Engineer: The starting design is a nanobody against Arabidopsis thaliana WD repeat-containing protein 55 (WDR55).

Nanobody: DVQLVESGGGLVQPGGSLRLSCAASGFTFSRYYVGWFRQAPGKEREFIGAISYSGGSTYYAVSEKGRFTISRDNSKNTLYLQMNSLRPEDTAVYYCAAGKRYFSGYTYEYDYWGQGTLVTVSS

Target: MEIDLGANAFGIDFHPSTNLVAAGLIDGHLHLYRYDSDSSLVRERKVRAHKESCRAVRFIDDGQRIVTASADCSILATDVETGAQVAHLENAHEDAVNTLINVTETTIASGDDKGCVKIWDTRQRSCSHEFNAHEDYISGMTFASDSMKLVVTSGDGTLSVCNLRTSKVQSQSEFSEDELLSVVIMKNGRKVICGTQNGTLLLYSWGFFKDCSDRFVDLAPNSVDALLKLDEDRLITGCDNGIISLVGILPNRIIQPIGSHDYPIEDLALSHDKKFLGSTAHDSMLKLWNLEEILEGSNVNSGNASGAAEDSDSDNDGMDLDNDPSKSSKGSKRKTKSKANTLNATNNFFADL

The predicted pose of the binder on its target:
């Protein structure tokens, strides 16, 4: 199911317990949509949240409020039921705010266009931590709750690990030769996966962040702007060629296509029940993909997708000194068999990727 | 050290066509999305369209659909704007711009700007 937002969305997030999805738009608006399994996707609310692009959106307080971040350097909290402004941090950052994530029930992290990361207490509405490890925009963040460590990626081509217990940058990687655009934690906290501008996935072993331990280069040479963890062995990629794929990690392989937009993918998210994948792209579209149908329907031909035979790294379990599991995203399942047929070929996905 | 230089502007009759070029130097062109803007006398700068890093996707302002085509050649570090069916209201200074991360139509999303080339559509 899909809807034209009327403008590009930079961020989406799903309500934690109901059938709502929020989108932050390039024109500074916040939209709320209600959806159901019958392909109904209806705008429930439109809020003029920011005077410049709304670059990130996250539900907080069990879905009672939405936090948005903007190119106007502000962070805003909006009441979901009424649409009213609850809090406004006009100068949250000195630069445009690109990213938000939930850290704990009462804390969020924000990253800006110049490399500053801040941790906010949502009840006191105050900054509790600030990290300045990066020299270019913050592109992605993910949180390891057991160790209280924030993993941050940047356009400066490095990954950093910020320790919230000590308030210090604990580690920073060497320059990876490319911009890092997206990040997830997988393999029960043992691996950190980064998407790059040239289409390579970089795999870091937890605790050994100086250099990556493996590279997955079989994707098309298109930037990986979005990564979403499905489970501990599989992730979903969104690329600037508009293709959304299910990808296996260790063994590294492209499992199947999920869906596509005609334009670059901007963001991906999973619904609270993991039945739907939400995607946004530079086509002003919000698309919801039914993962139960997509992943259930294509199991018969799994042997035909054996082109991903590379066994890149199988010895990672004995090396992690920080043995903390990741909580970053919830696993979900999805296929888009009809999109593969439209492209007229499972072969096109295998050959061109 | 970073430069964007537009060329190809000039006088053209209504209904005519014109191709603008933008030569880039001093940065890794293939890692930037690039776009075209214009500014008519007495008006604010207006977004025309932009093209992705690889050239695989284009985004146009709704008002410019169908008449203008954006393309890029990363091997030559050059951005192009093909303008067809030109009208007197297309008279403006045309600018190219490059941005790193947010593929958009907003001027604050672009890091580098050219000096502009004048297009005059007049009978």
């Amino acid at each position: 199911m899909e809807i034209d937002l009327g403008a590009n969305a930079f961020g989406i997030d799903f309500h934690p317990s109901t059938n709502l999805v929020a989108a932050g738009l390039i024109d500074g608006h916040l939209h709320l949509y209600r959806y159901d399994s019958d392909s109904s996707l209806v705008r429930e609310r439109k809020v003029r949240a920011h005077k410049e692009s709304c670059r990130a959106v996250r539900f907080i307080d069990d879905g009672q409020r939405i936090v948005t971040a903007s190119a106007d350097c502000s962070i805003l909290a909006t009441d979901v039921e009424t649409g009213a402004q609850v809090a406004h941090l006009e100068n949250a950052h000195e630069d445009a705010v690109n990213t938000l994530i939930n850290v704990t029930e009462t804390t969020i992290a924000s990253g800006d266009d110049k490399g500053c990361v801040k941790i906010w207490d949502t009840r006191q509405r105050s900054c509790s931590h600030e990290f300045n490890a990066h020299e270019d925009y913050i592109s992605g963040m993910t949180f390891a709750s057991d160790s209280m460590k924030l993993v941050v990626t940047s356009g400066d081509g490095t990954l950093s690990v910020c320790n919230l217990r000590t308030s210090k940058v604990q580690s920073q990687s060497e320059f990876s030769e490319d911009e890092l655009l997206s990040v997830v934690i997988m393999k029960n906290g043992r691996k950190v996966i980064c998407g790059t501008q040239n289409g390579t996935l970089l795999l870091y072993s937890w605790g050994f962040f100086k250099d990556c331990s493996d590279r997955f280069v079989d994707l098309a040479p298109n930037s990986v702007d979005a990564l979403l963890k499905l489970d501990e062995d599989r992730l979903i990629t969104g690329c600037d060629n508009g293709i959304i794929s299910l990808v296996g990690i260790l063994p590294n392989r492209i499992i199947q296509p999920i869906g596509s937009h005609d334009y670059p993918i901007e963001d991906l998210a999973l619904s609270h029940d993991k039945k739907f994948l939400g995607s946004t792209a530079h086509d002003s579209m919000l698309k919801l993909w039914n993962l139960e149908e997509i992943l259930e329907g294509s199991n018969v031909n799994s042997g035909n997708a054996s082109g991903a035979a590379e066994d890149s790294d199988s010895d990672n379990d004995g090396m992690d000194l920080d043995n903390d599991p990741s909580k970053s995203s919830k696993g979900s399942k999805r296929k888009t068999k009809s999109k593969a047929n439209t492209l007229n070929a499972t072969n096109n996905f295998f050959a061109d990727l | 050290d970073v430069q964007l230089v537009e060329s190809g502007g000039g006088l053209v009759q209504p209904g005519g066509s014109l191709r603008l070029s933008c030569a880039a130097s001093g940065f890794t062109f293939s890692r930037y999305y690039v776009g075209w803007f214009r500014q008519a006398p007495g008006k604010e700068r207006e977004f025309i369209g932009a093209i992705s890093y690889s050239g695989g996707s284009t985004y146009y302002a709704v008002s410019e659909k169908g008449r203008f085509t954006i393309s890029r050649d990363n091997s030559k570090n050059t951005l192009y704007l093909q303008m067809n069916s030109l009208r007197p209201e297309d008279t403006a200074v045309y600018y190219c711009a490059a941005g790193k991360r947010y593929f958009s139509g907003y001027t604050y999303e672009y890091d580098y700007w050219g000096q502009g080339t004048l297009v005059t559509v007049s009978s």

How does it sit?

Analyst: It has no reliable placement on the target. All structures and binding effects here come from computation, not measurement. Numbering runs sequentially along each chain, without an antibody scheme.

Engineer: What comes of mutating the binder's Ser30 to Lys in CDR1 and Gly99 to Gln in CDR3?

Analyst: The predicted effect is neutral. The placement stays uncertain, so the starting design remains the running best.

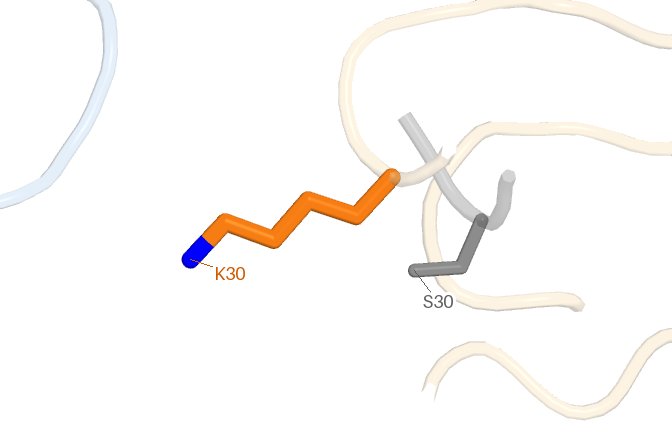
Ser30 to Lys, with the old side chain gray and the new orange; target residues, blue in close-ups, are too distant to appear here. Here and below, any dashes link polar atoms that lie close in one sampled model; the text follows the consensus of the predictions, so the two can differ.

Engineer: And Ser104 to Arg with Tyr106 to Met, both in CDR3?

Analyst: This candidate is expected to bind just as poorly. There are no dependable contacts to interpret, and neither mutation is kept.

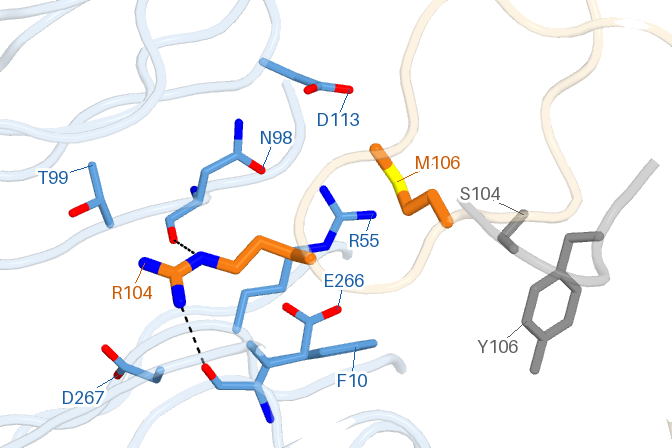
Ser104 to Arg and Tyr106 to Met, with target residues including Phe10, Arg55 and Glu266.

Engineer: What about Ala50 to Arg in CDR2, with Gly99 to Gln?

Analyst: Again the predicted effect is neutral. Even with an added positive charge, the nanobody finds no definite position, and both are dropped.

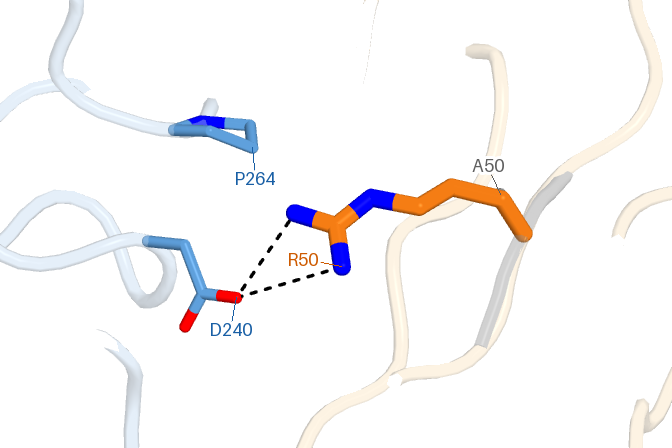
Ala50 to Arg, with target Asp240 and Pro264.

Engineer: Suppose CDR3 takes Gly99 to Gln, Phe103 to Tyr and Ser104 to Leu.

Analyst: Predicted binding is no better. The interface remains unresolved, and the starting design stands.

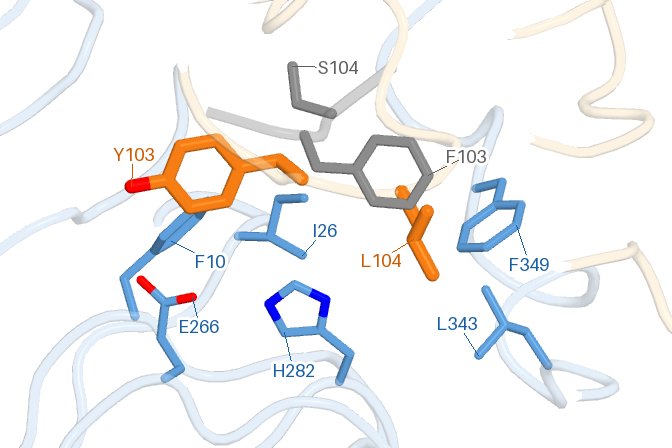
Phe103 to Tyr and Ser104 to Leu, with target residues including Phe10, Ile26 and His282.

Engineer: And Gly99 to Gln with Tyr102 to Phe, also in CDR3?

Analyst: This is expected to be a far stronger binder, and becomes the running best. The nanobody now has a defined position, with Phe102 against target Tyr263, Pro264 and His282, and its backbone hydrogen-bonded to that histidine. A ring without a hydroxyl plausibly suits this patch of cyclic side chains. Binder Gln99 makes no lasting contact, but could influence the loop's shape, so the credit belongs to the pair.

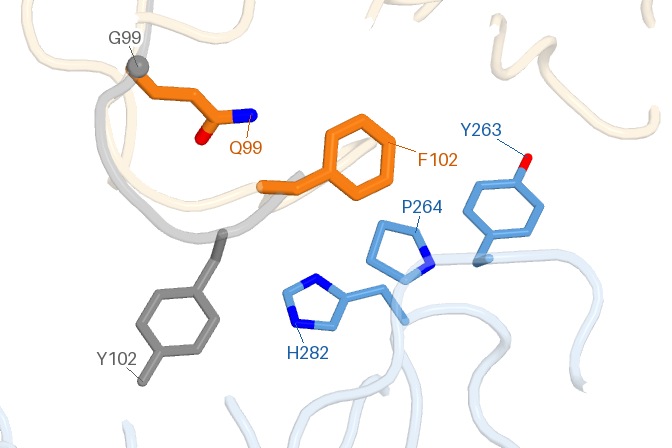
Tyr102 to Phe and Gly99 to Gln, with target Tyr263, Pro264 and His282.

Engineer: From there, what about Gly35 to Ser in CDR1 and Ser54 to Thr in CDR2?

Analyst: Predicted binding is about unchanged, so neither is kept. Binder position 35 has no stable target contact either way. At 54, threonine retains a hydroxyl and, like serine, hydrogen-bonds to the backbone of target Pro221.

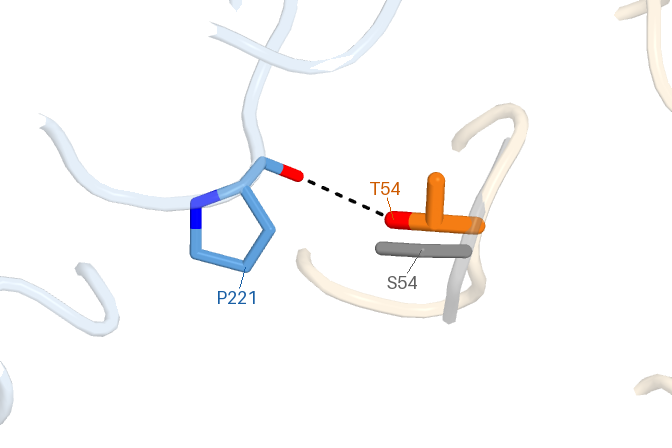
Ser54 to Thr, with target Pro221.

Engineer: How about Ser57 to Arg in CDR2, with Phe102 to Tyr?

Analyst: The predicted effect is strongly negative. Binder Ser57's hydrogen bond to target Asn222 and Phe102's packing give way to an uncertain placement. Either mutation could be responsible, and both are discarded.

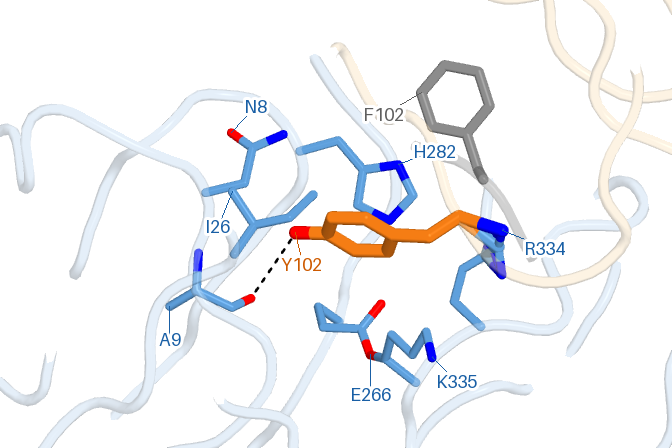
Phe102 to Tyr, with target residues including Asn8, Glu266 and His282.

Engineer: And Lys100 to Arg in CDR3, with Phe102 to Tyr?

Analyst: A weaker binder is expected, so the running best holds. There, binder Lys100 forms salt bridges with target Asp136 and Glu179, whereas this candidate cannot be placed reliably. Since arginine preserves the charge, suspicion falls on Tyr102 in this particular loop, though it is not isolated.

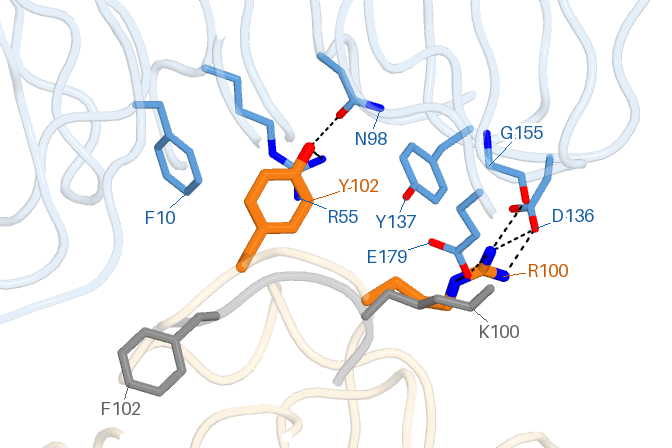
Phe102 to Tyr and Lys100 to Arg, with target residues including Arg55, Asp136 and Glu179.

Engineer: What of Tyr33 to Arg in CDR1, Tyr53 to Trp in CDR2 and Phe102 to Tyr?

Analyst: This is expected to be a much weaker binder and is set aside. In the running best, Tyr33 hydrogen-bonds to target Ser223 and Asp240, and binder Tyr53 to target Gln197. With three contacting residues changed together, the defined position disappears and the blame cannot be divided.

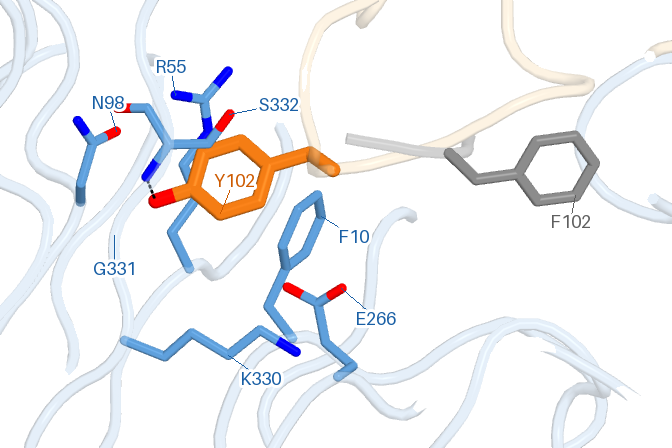
Phe102 to Tyr, with target residues including Phe10, Arg55 and Glu266.

Engineer: Suppose Gly35 to Ser, Ser54 to Thr and Lys100 to Arg come with Tyr108 to Ser in CDR3.

Analyst: The predicted effect is strongly positive, and all four enter the running best. Binder Arg100 keeps the salt bridges to target Asp136 and Glu179 and lies against target Tyr137, a pairing that suits arginine's flat, charged end. Binder Thr54 keeps its hydrogen bond, Ser35 still has no stable contact, and Ser108 loses tyrosine's bond to the backbone of target Ile26. The nanobody also shifts, giving its Arg31 a salt bridge to target Glu179. No single mutation can claim the gain.

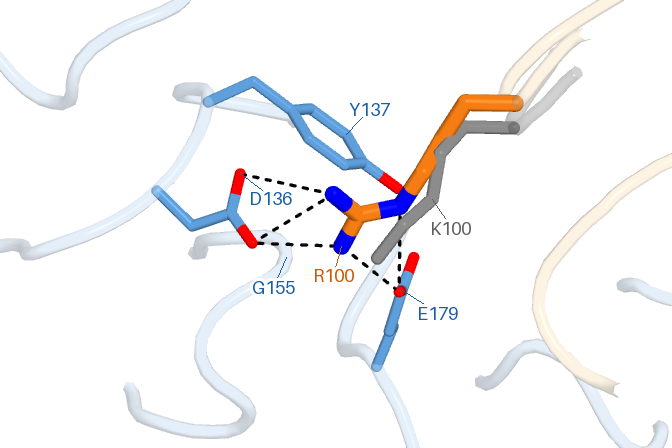
Lys100 to Arg, with target Asp136, Tyr137, Gly155 and Glu179.

Engineer: What about Tyr53 to Arg, plus Phe102 to Tyr, Ser104 to Ile, Thr107 to Pro and Ser108 to Tyr in CDR3?

Analyst: A slightly stronger binder is expected, and all five are carried forward. Beforehand, binder Phe102 already sits against target Phe10 and Arg55, as well as His282. Tyr102 keeps the first two and adds hydrogen bonds to target Arg55 and Asp113. As the nanobody shifts, its Ile104 takes up the target's Tyr263, Pro264 and His282 patch, whereas serine only grazes target Asn8 and Ile26. Tyr102 may be acceptable now because another nonpolar residue fills that patch.

Binder Arg53 stays against target Gln197 and hydrogen-bonds to Ser223 there. Binder Tyr108 rests on target Ile26, while position 107 has no persistent contact before or after.

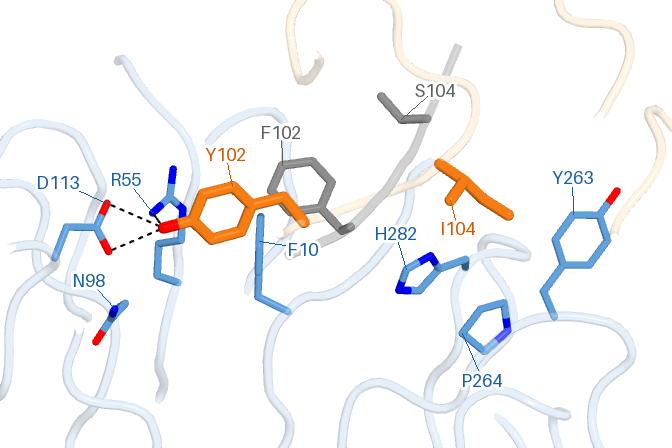
Phe102 to Tyr and Ser104 to Ile, with target residues including Arg55, Asp113, Tyr263 and His282.

Engineer: And Ser52 to Thr with Ser57 to Asn, both in CDR2?

Analyst: The predicted effect is sharply negative, so neither stays. Binder Thr52 presses on target Asp240, which serine only brushes, while binder Asn57 still touches target Asn241 but loses the hydrogen bond to Asn222. The nanobody moves, and its Arg100 leaves target Tyr137. Larger side chains may fit poorly at one or both positions.

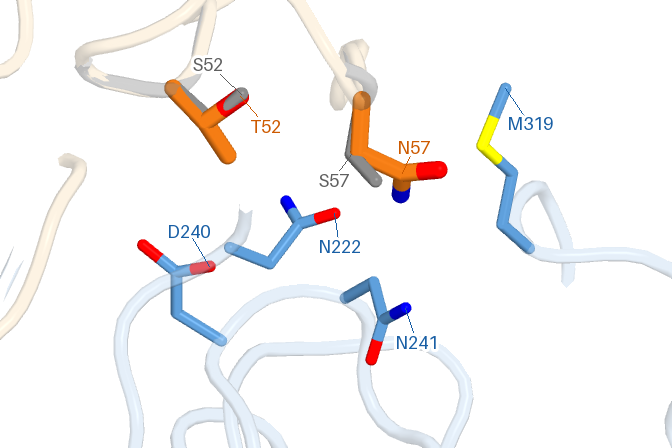
Ser52 to Thr and Ser57 to Asn, with target residues including Asn222, Asp240 and Asn241.

Engineer: How does Arg101 to Tyr in CDR3 fare with Tyr108 to Ser?

Analyst: It is expected to be a far weaker binder and is dropped. Binder Tyr101 still meets target Tyr137 and adds target Lys333 and Arg334, but cannot replace arginine's salt bridge to target Asp113. Binder Ser108 gives up target Ile26. The lost charge is a plausible cause, since Ser108 appears in an earlier gain, but both may contribute.

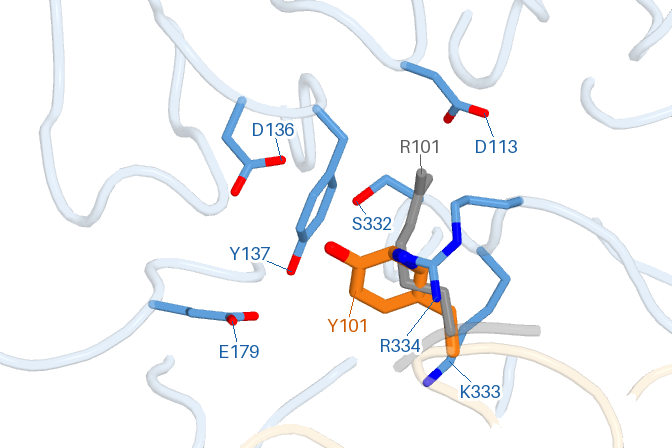
Arg101 to Tyr, with target residues including Asp113, Tyr137, Lys333 and Arg334.

Engineer: And Gln99 to Tyr with Tyr108 to Ser?

Analyst: The predicted effect is large and negative, leaving the running best unchanged. Binder Tyr99 only skims target His282, and position 108 again loses target Ile26. The nanobody shifts, taking its Tyr33 off target Pro264 and bringing its Arg101 near the like charge of target Arg55. The two mutations' effects cannot be separated.

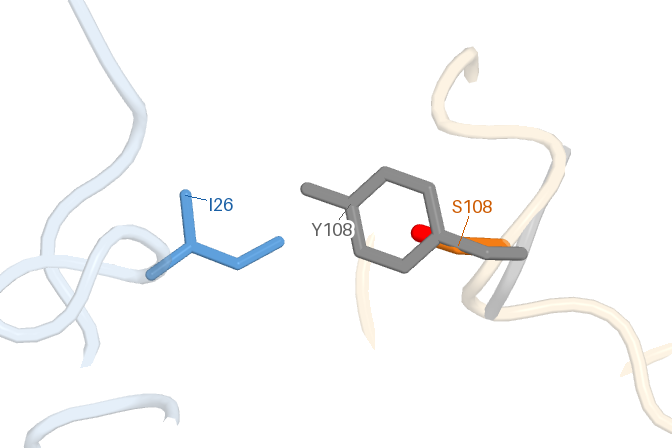
Tyr108 to Ser, with target Ile26.

Engineer: Which design is best overall?

Analyst: The candidate that introduces Ile104, which has a confidently modelled interface and is expected to be a far stronger binder than the start. Its net mutations are Gly35 to Ser, Tyr53 to Arg, Ser54 to Thr, Gly99 to Gln, Lys100 to Arg, Ser104 to Ile and Thr107 to Pro.

Final sequence: DVQLVESGGGLVQPGGSLRLSCAASGFTFSRYYVSWFRQAPGKEREFIGAISRTGGSTYYAVSEKGRFTISRDNSKNTLYLQMNSLRPEDTAVYYCAAQRRYFIGYPYEYDYWGQGTLVTVSS

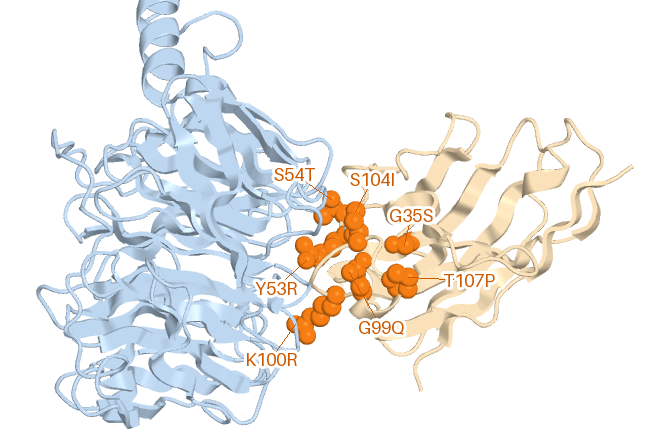
The final complex, with the target pale blue, the binder pale orange and side chains that differ from the start as orange spheres.

Engineer: What does this target want from a binder?

Analyst: The predictions favor a CDR3 combining charge with packing. Positive side chains at 100 and 101 meet target Asp136, Glu179 and Asp113. A nonpolar residue covers target Tyr263, Pro264 and His282, either binder Phe102 or Ile104, the latter alongside Tyr102 bonding to target Arg55 and Asp113. Binder aromatics at 103, 106 and 108 gather around target Ile26. Outside CDR3, Tyr33 and small hydroxyl residues at 54 and 57 supply hydrogen bonds.

The predictions disfavor enlarging binder positions 52 and 57, using Tyr102 without Ile104, and pairing Ser108 with tyrosine at 99 or 101. These preferences are all inferred from mutations made in combination.